# Reading a nanobody interface on a NifB/NifX-type iron-molybdenum cofactor protein, substitution by substitution

The surface in question is mostly one helix, with lysines, leucines and a glutamate facing the binder. Beside it lies a patch of strand and loop residues that includes a tyrosine and a tryptophan. So the binder meets greasy side chains and positive charges at close quarters. The target is a bacterial dinitrogenase iron-molybdenum cofactor biosynthesis protein, and the binder is a nanobody. Structures and outcomes here are all computed, and no experiment has checked any of them.

Target: MRIAFTVFDKDKMIIDESFGRAKLFLVYDSGEKKWEEFENVQNFKAPQGAGLQAAQTIINANVDVVISKNIGPKAFNLLRSQNIKIYTTDEKDIKIVLKLFLEGKLEELKDPNQFGMG

Starting nanobody: QVQLQESGGGLEQPGGSLRLSCATSGVTKDLNFMGWYRQAPGKQRELVATFLFDLGPLYADFVEGRFTISRDNAKNTVYLQMNGLRPEDTAVYYCHAFRFDYRTMRPTEYWGQGTQVTVSS

Co-folded model of the target and the binder:
């Protein structure tokens, strides 16, 4: 299972507030027991907004689960079309968030929770 | 199955130190967390420190840098070094291990029997 986190501060392992404008993604591969880093590369001249470009990065990284505080409808729908599950949290510390996810204490999003931002 | 055996509890003075040990046996492959919880009389059990094997240690805020979790993989043992002990640290300390099956999405918890730590007032 590959679990992605939106990251504001990699050194402090802090989750970003927004999916589409996250600085980068950290991906935990539970099969290999390894962490990988994926830059959230944004083409600001492209017709797709930040959320769709971020979602494509996640899809290309073969992610199964995304954990983010907020996600917009376009990104949400694209990720769900690929059977990628999305969980939300108000907690910012990625170590705490991973623990809560594995304990079954995070809420799975069934609908987007950030309008217009991706 | 995982078996957990705590040791190292006892009576100490404020400002003193204790080292708790948790020996593990059985199938320890793919444990996600291993660490320490505590329960004072009349209180709920609370996290003290846990070692997330892929991310390192996580501490409760009340630890305030006084406790250090570590492990010795050759001995299958996890330690809690407790410094600067306070009367408020008086509790039963439990070793805890956690396994998550990513295929079934099912958690499993393992608990030791507990070891008493008493800090005189």
């Amino acid at each position: 299972m590959r679990i992605a986190f939106t990251v504001f501060d990699k050194d402090k392992m802090i989750i970003d507030e927004s999916f589409g404008r996250a600085k980068l993604f950290l991906v935990y591969d539970s099969g290999e027991k390894k962490w990988e880093e994926f830059e959230n590369v944004q083409n600001f001249k492209a017709p797709q907004g930040a959320g769709l470009q971020a979602a494509q990065t996640i899809i290309n990284a073969n992610v199964d689960v995304v954990i983010s505080k907020n996600i917009g409808p376009k990104a949400f729908n694209l990720l769900r079309s690929q059977n990628i599950k999305i969980y939300t949290t108000d907690e910012k510390d990625i170590k705490i968030v991973l623990k809560l996810f594995l304990e079954g204490k995070l809420e799975e999003l069934k609908d987007p929770n950030q309008f217009g931002m991706g | 199955q995982v078996q957990l055996q705590e040791s190292g509890g006892g009576l100490e003075q404020p400002g003193g130190s204790l080292r708790l040990s948790c020996a593990t046996s059985g199938v320890t492959k793919d444990l996600n967390f291993m660490g320490w919880y505590r329960q004072a009389p009349g209180k709920q059990r609370e996290l003290v420190a846990t070692f997330l094997f892929d991310l390192g240690p996580l501490y409760a805020d009340f630890v305030e840098g006084r406790f250090t979790i570590s492990r010795d993989n050759a001995k299958n043992t996890v330690y809690l070094q407790m410094n600067g002990l306070r009367p408020e640290d008086t509790a039963v300390y439990y070793c805890h291990a956690f396994r998550f099956d990513y295929r079934t999405m099912r958690p499993t918890e393992y608990w030791g029997q507990g070891t008493q730590v008493t800090v005189s007032s």

Numbering is sequential along each chain, not an antibody scheme. In the starting model, CDR2 lay along target residues Lys95 and Ile96, with Leu55 also reaching Met13 and Trp35. CDR3 covered Leu102 and Met1, and CDR1 added a salt bridge from Asp30 to target Lys33. Each candidate below is compared with the running best, which at first is this starting design.

## Phe33→Trp with Leu52→Gln

This candidate changed Phe33 in CDR1 and Leu52 in CDR2. Affinity annotation, as predicted: a large decline from the running best. Phe33 had rested on target Lys99 and Glu103, and Leu52 on Lys95. The model could not place the new side chains with confidence, so there are no new contacts to compare. One plausible factor is that glutamine put a polar group where a nonpolar one had been. The starting design stayed the running best.

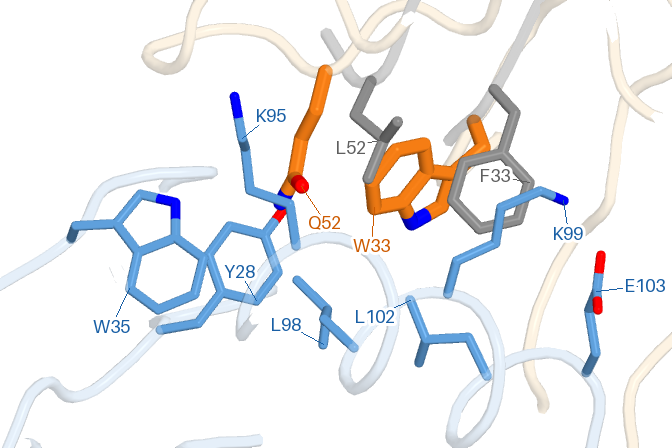
Phe33→Trp and Leu52→Gln, old side chains gray, new ones orange and target residues blue, including Lys95, Lys99 and Glu103. These views use one predicted model apiece and draw its polar contacts as dashes; some don't hold up in repeat predictions, and the text doesn't count them.

## Leu58→Asp with Met105→Gly and Pro107→Ala

Here one CDR2 residue, Leu58, and two CDR3 residues, Met105 and Pro107, were replaced. Note on the trio: predicted binding goes down, and by a lot. Leu58 had sat against target Ile96 and Met105 against Met1, while Pro107 only grazed Leu102. No reliable pose emerged for the variant. A likely contributor is aspartate's charge, a poor match for the nonpolar Ile96. The running best was unchanged.

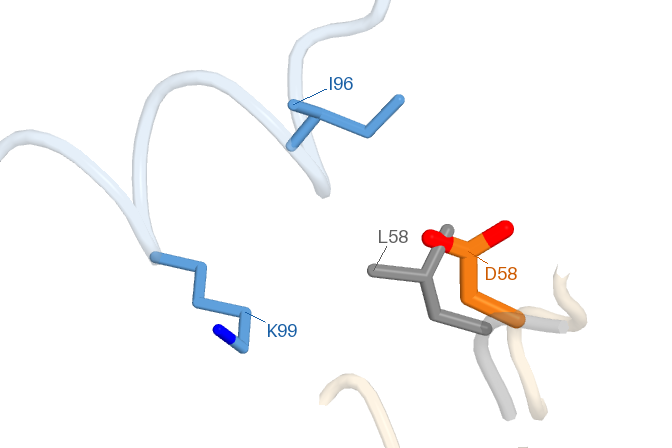
Leu58→Asp laid onto the earlier design's pose, near target Ile96 and Lys99.

## Phe33→Gln with Asp54→Met and Pro57→Tyr

The substitutions fell in CDR1 (Phe33) and CDR2 (Asp54, Pro57). In this variant, recognition of the target was predicted to be far poorer than in the running best. Phe33 had covered Lys99 and Glu103, Asp54 had made slight contact with Lys33, and the backbone of Pro57 had hydrogen-bonded to Lys95. The new arrangement could not be modelled confidently, so the contacts cannot say which change mattered. Nothing was carried forward.

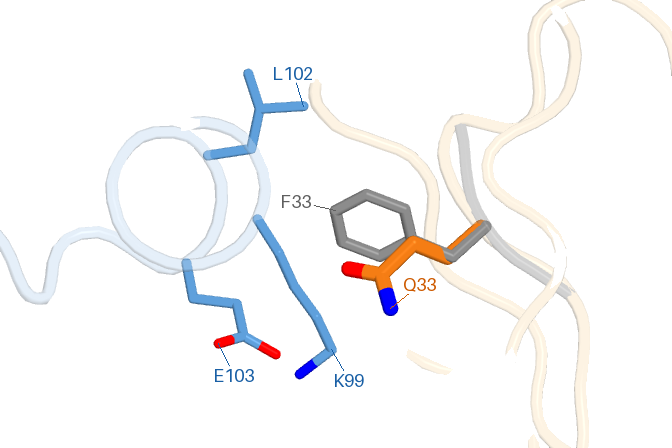
Phe33→Gln laid onto the earlier design's pose, with target Lys99, Leu102 and Glu103.

## Leu55→Phe with Leu58→Tyr and Tyr102→Ser

Two CDR2 leucines became aromatic, and Tyr102 in CDR3 became serine. Predicted affinity showed a large decline from the running best. Leu55 had nestled among Met13, Trp35 and Lys95, Leu58 had touched Ile96, and Tyr102 had spanned Met1, Ser30 and Leu102. The variant's own contacts are unresolved. Serine is too small to replace the tyrosine ring's coverage, which may be part of the reason. The starting design remained in place.

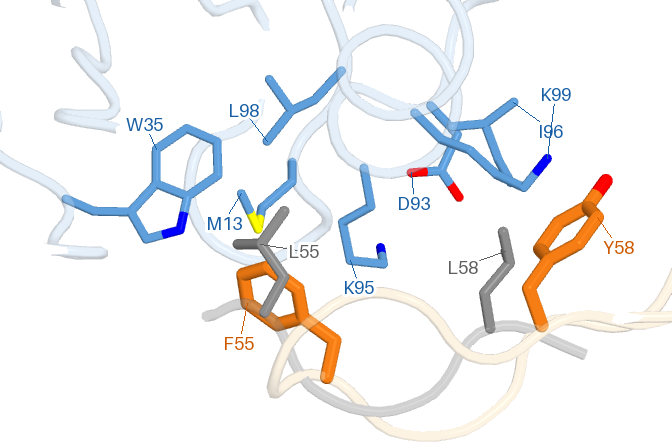
Leu55→Phe and Leu58→Tyr, with target residues including Trp35, Lys95 and Ile96.

## Leu52→Phe with Phe98→Leu

This candidate enlarged a CDR2 side chain and trimmed one in CDR3. Note on the pair: predicted binding goes up. Phe52 touched target Lys95, Leu98 and Lys99, where Leu52 had met only Lys95. Leu98 of the binder kept its predecessor's contacts with Leu102 and Glu103. The unchanged framework residue Leu47 also gained contact with Lys99. The broader nonpolar coverage may have helped, though the two edits cannot be separated. Both were carried forward.

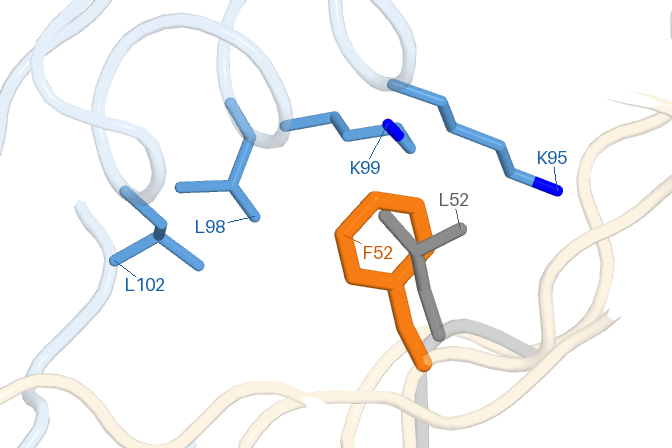
Leu52→Phe beside target Lys95, Leu98, Lys99 and Leu102.

## Phe52→Leu with Asp54→Ala and Tyr102→Trp

Position 52 went back to leucine, its CDR2 neighbor Asp54 became alanine, and Tyr102 in CDR3 became tryptophan. In this variant, recognition of the target was predicted to be improved over the running best. Leu52 gave up Leu98 but held Lys95 and Lys99. Ala54 lost the hydrogen bond to Tyr28 and the contact with Lys33, yet kept its backbone hydrogen bond to Trp35. Trp102 held Met1, Ser30 and Leu102 and added Ile3 and Phe101. That larger aromatic surface is a reasonable guess at the benefit, but the three came together. All three were kept.

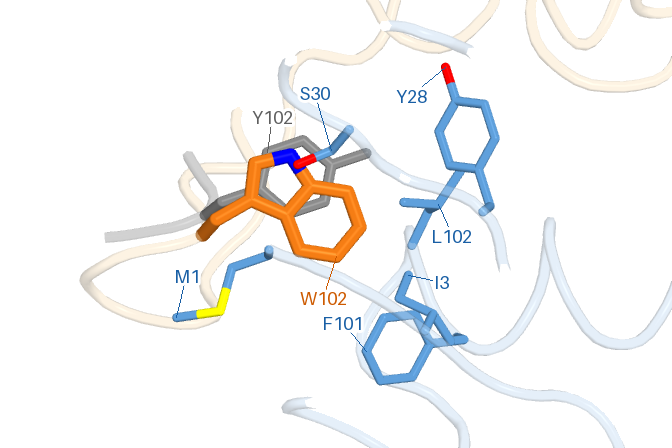
Tyr102→Trp among target Met1, Ile3, Tyr28, Ser30, Phe101 and Leu102.

## Leu52→Ile with Pro107→Leu

One CDR2 residue and one CDR3 residue changed. Affinity annotation, as predicted: a clear decline from the running best. Ile52 still touched Lys95 but lost Lys99, while Leu107 kept Pro107's contact with Glu103. The salt bridge between Asp30 and target Lys33 also disappeared. Thinner contact at position 52 may have contributed. Neither edit was retained.

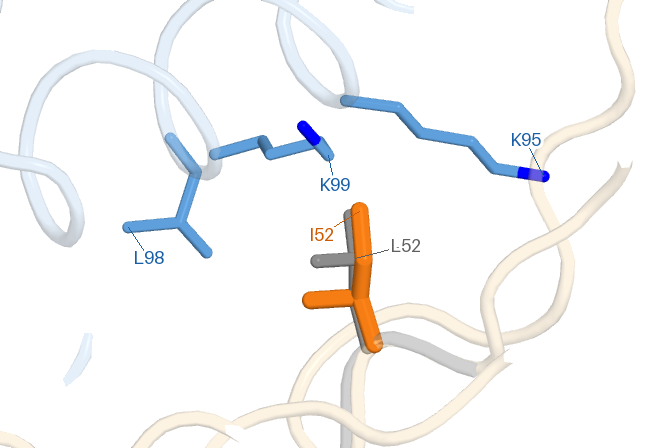
Leu52→Ile near target Lys95, Leu98 and Lys99.

## Ala54→Val with Phe100→Val

This candidate put valine at one position in CDR2 and one in CDR3. Note on the pair: predicted binding goes down sharply. Ala54 had touched Tyr28 and hydrogen-bonded to Trp35 through its backbone, and Phe100 had covered Phe101 and Leu102. With no trustworthy pose for the variant, the contacts leave the drop unexplained. The running best held.

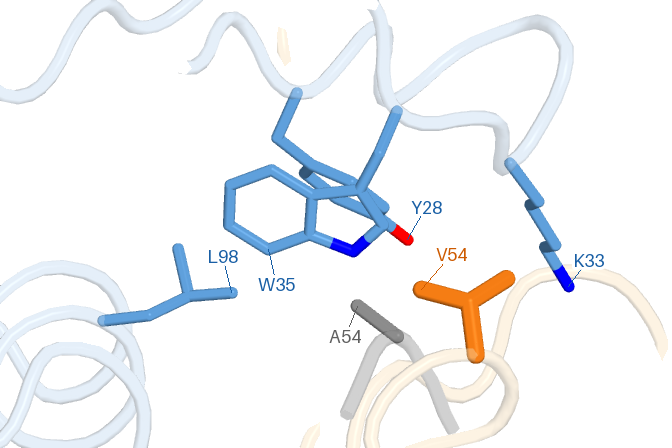
Ala54→Val with target Tyr28, Lys33, Trp35 and Leu98.

## Leu55→Arg with Pro57→Ala and Leu58→Thr

All three substitutions were in CDR2. In this variant, recognition of the target was predicted to be much poorer than in the running best. Leu55 had been in contact with Met13, Trp35, Ile94, Lys95 and Leu98, Pro57 had supplied a backbone hydrogen bond to Lys95, and Leu58 had touched Lys95 and Ile96. The model gave no dependable replacement contacts. Arginine would bring a positive charge close to Lys95, so repulsion is a fair suspicion. The trio was dropped.

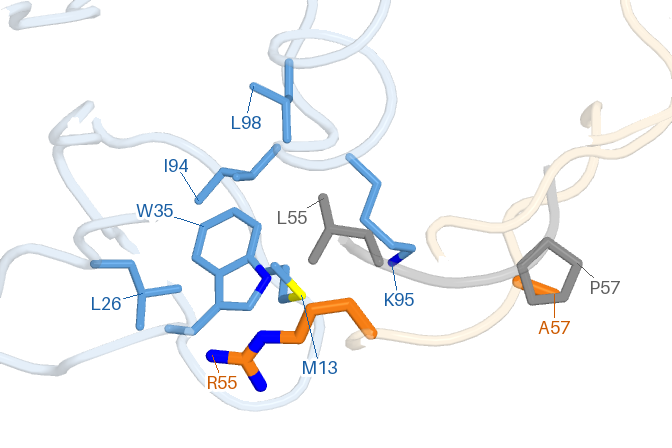
Leu55→Arg and Pro57→Ala, with target residues including Trp35, Ile94 and Lys95.

## Phe33→Ala with Leu98→Asn and Arg106→Lys

These edits cut back a CDR1 aromatic, made a CDR3 position polar and swapped one positive CDR3 residue for another. Predicted affinity showed an improvement over the running best. Ala33 no longer touched the target, where Phe33 had met Lys99, Leu102 and Glu103. The Asn98 side chain hydrogen-bonded to the backbone of Leu102, and residue 106 made no steady contact either way. Asp30 lost its salt bridge to Lys33 as well. The new hydrogen bond may have offset these losses, but no variant isolates it. All three were carried forward.

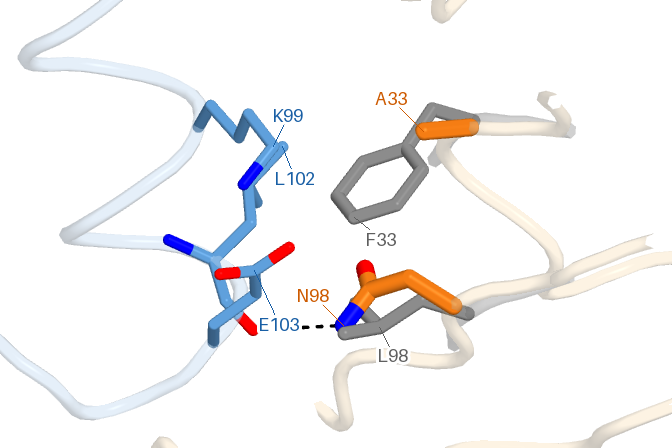
Leu98→Asn and Phe33→Ala, with target Lys99, Leu102 and Glu103.

## Lys29→Ser with Leu55→Ile and Phe100→Leu

One edit fell in each CDR, in order from CDR1 to CDR3. Note on the trio: predicted binding stays put, at about the level of the running best. Ser29 only grazed Lys33. Ile55 lost Ile94 but kept Met13, Trp35, Lys95 and Leu98, and Leu100 kept Leu102 but not Phe101. Trp102 also lost Tyr28. Several contacts thinned without a predicted cost, which the contact picture does not explain. With no gain, the running best was left as it was.

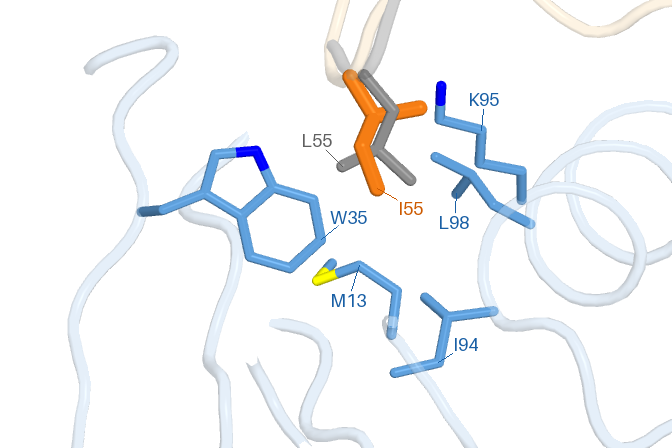
Leu55→Ile among target Met13, Trp35, Ile94, Lys95 and Leu98.

## Leu52→Val with Pro57→Thr

Both edits were in CDR2. In this variant, recognition of the target was predicted to be far poorer than in the running best. Val52 made only marginal contact with Leu98, Lys99 and Leu102, and Thr57 lost the backbone hydrogen bond to Lys95. A new hydrogen bond from Tyr37 to Glu103 did not make up the difference. The shorter valine and the missing hydrogen bond are both plausible causes. Neither edit was kept.

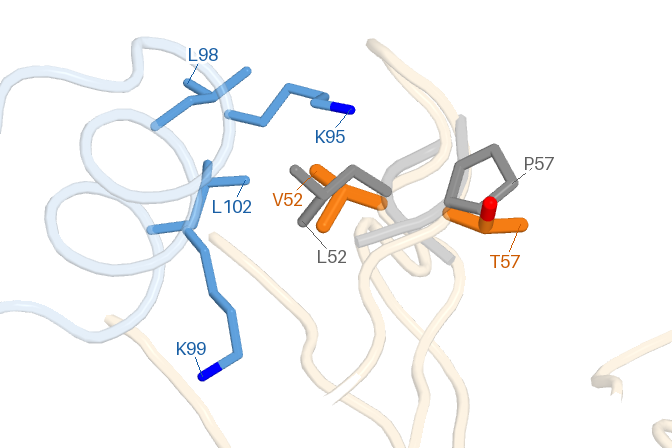
Leu52→Val and Pro57→Thr, with target Lys95, Leu98, Lys99 and Leu102.

## Leu52→Val with Ala54→Gly and Leu58→Ile

CDR2 again took every change. Affinity annotation, as predicted: a large decline from the running best. Val52 lost Lys95, and Gly54 lost Tyr28 but kept its backbone hydrogen bond to Trp35. Ile58 held all of Leu58's contacts. Pro57, though unchanged, lost its backbone hydrogen bond to Lys95, which may be part of the cost. The running best carried on.

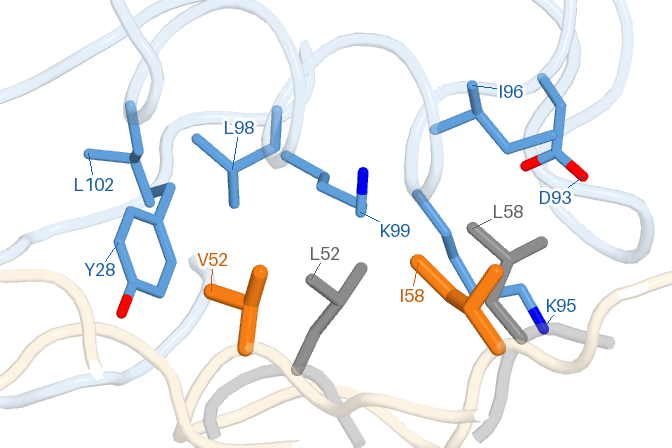
Leu58→Ile and Leu52→Val, with target residues including Lys95, Ile96 and Lys99.

## Leu55→Ser with Leu58→Val and Asn98→Pro

Two CDR2 leucines were shortened, and Asn98 in CDR3 became proline. Note on the trio: predicted binding goes down, by a wide margin. No confident structure came back, so only the old contacts are known: Leu55 amid Met13, Trp35, Ile94, Lys95 and Leu98, Leu58 on Lys95, Ile96 and Lys99, and Asn98 bonded to the backbone of Leu102. Proline's side chain cannot make that hydrogen bond, and serine is small and polar for a largely nonpolar site. Either could have hurt. The edits were set aside.

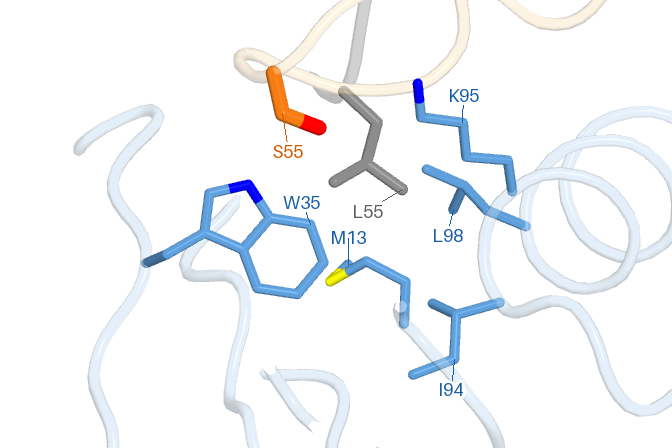
Leu55→Ser laid onto the earlier design's pose, with target Met13, Trp35, Ile94, Lys95 and Leu98.

## Leu55→Met with Leu58→Ala and Phe100→Ile

This candidate altered two CDR2 positions and one in CDR3. In this variant, recognition of the target was predicted to be much poorer than in the running best. Met55 kept every contact of Leu55. Ala58 kept only Lys95, losing Ile96 and Lys99, and Ile100 lost Phe101. Alanine's small size at position 58 is a plausible contributor. The running best did not change.

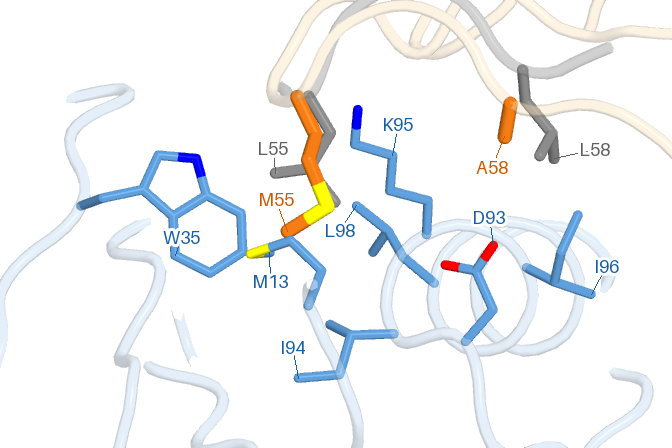
Leu55→Met and Leu58→Ala, with target residues including Trp35, Lys95 and Ile96.

## Lys29→Leu with Asn98→Arg and Trp102→Ala

One CDR1 and two CDR3 residues were replaced. Predicted affinity showed a large decline from the running best. Lys29 had made no steady contact, but Asn98 had bonded to the backbone of Leu102, and Trp102 had covered Met1, Ile3, Tyr28, Ser30 and Leu102. The variant's pose was too uncertain to read. Alanine removes the whole aromatic system at 102, probably a real part of the loss. None of the three was adopted.

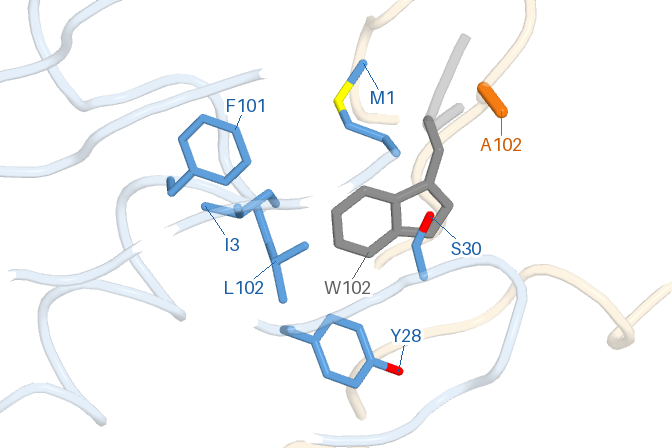
Trp102→Ala laid onto the earlier design's pose, with target Met1, Ile3, Tyr28, Ser30, Phe101 and Leu102.

## Ala54→Gly with Phe100→Asp and Pro107→Gly

The edits covered one CDR2 position and two in CDR3. Note on the trio: predicted binding goes down heavily. Ala54 had touched Tyr28, Phe100 had lain against Phe101 and Leu102, and Pro107 had met Glu103. What replaced those contacts is unclear from the model. Aspartate would set a charge against two nonpolar target residues, a likely handicap. The running best stood.

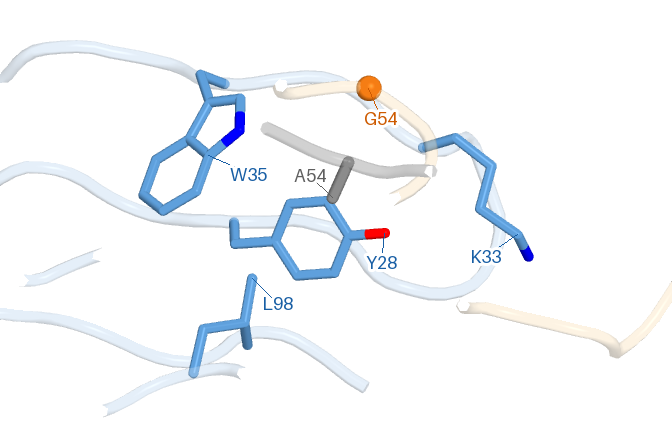
Ala54→Gly with target Tyr28, Lys33, Trp35 and Leu98.

## Ala54→Asp with Asn98→Phe and Trp102→Tyr

Each of these substitutions restored the residue of the starting design, one in CDR2 and two in CDR3. In this variant, recognition of the target was predicted to be far poorer than in the running best. The model offered no settled pose. Phenylalanine cannot supply Asn98's side-chain hydrogen bond to Leu102, and tyrosine offers less aromatic surface than tryptophan. Both may matter, but the edits were not separated. The running best was kept.

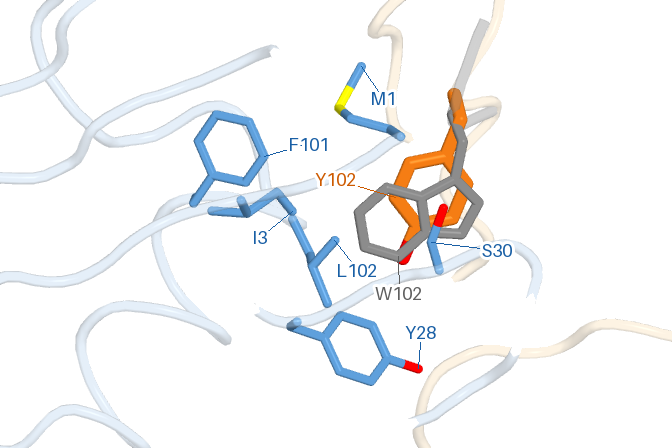
Trp102→Tyr with target Met1, Ile3, Tyr28, Ser30, Phe101 and Leu102.

## The design that came out ahead

The overall best is the candidate that introduced Ala33, Asn98 and Lys106, on top of the earlier Ala54 and Trp102. Leu52 is back to its starting identity. The design is predicted to bind far better than the start, with a confidently modelled interface.

Final nanobody: QVQLQESGGGLEQPGGSLRLSCATSGVTKDLNAMGWYRQAPGKQRELVATFLFALGPLYADFVEGRFTISRDNAKNTVYLQMNGLRPEDTAVYYCHANRFDWRTMKPTEYWGQGTQVTVSS

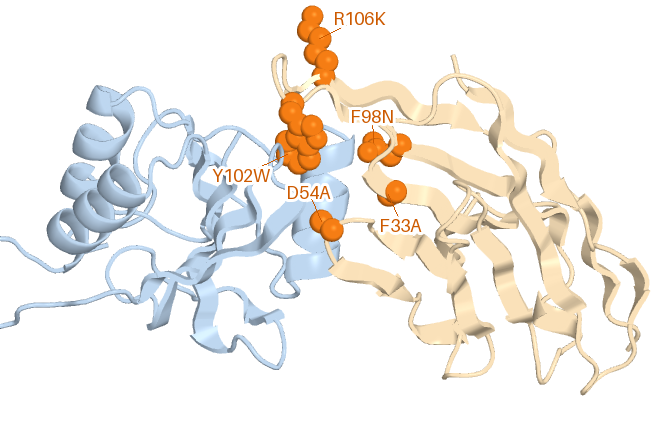
The whole final complex, target pale blue and binder pale orange, with the side chains that differ from the start as orange spheres.

## What this target wants from a binder

No substitution was tried alone, so these lessons are what the predictions favor, not settled rules.

In CDR2, they favor nonpolar side chains along the helix. Leucine at 58 looks the safest choice, since every set that replaced it fared far worse. Leucine also suits 55, where isoleucine was tolerated in one set, while sets with phenylalanine, arginine, serine or methionine fell well behind. Position 52 favors leucine, with phenylalanine workable in one background; sets with glutamine, isoleucine or valine lost ground. Pro57 is worth keeping for its backbone hydrogen bond to target Lys95. Alanine is the best-supported choice at 54.

In CDR3, position 102 favors a large aromatic, tryptophan above all, to cover Met1, Ile3, Tyr28, Ser30 and Leu102. Asparagine fits 98, where its side chain reaches the backbone of Leu102. Position 100 favors a sizeable nonpolar residue: phenylalanine, or leucine in one set. In CDR1, position 33 need not touch the target at all.

The things to avoid are a positive charge near Lys95, an acidic residue against Ile96 or the Phe101 and Leu102 pair, and small replacements for Trp102. One loose end remains in the final model: the binder's Glu109 sits close to the target's Glu103, and like charges there are unlikely to help.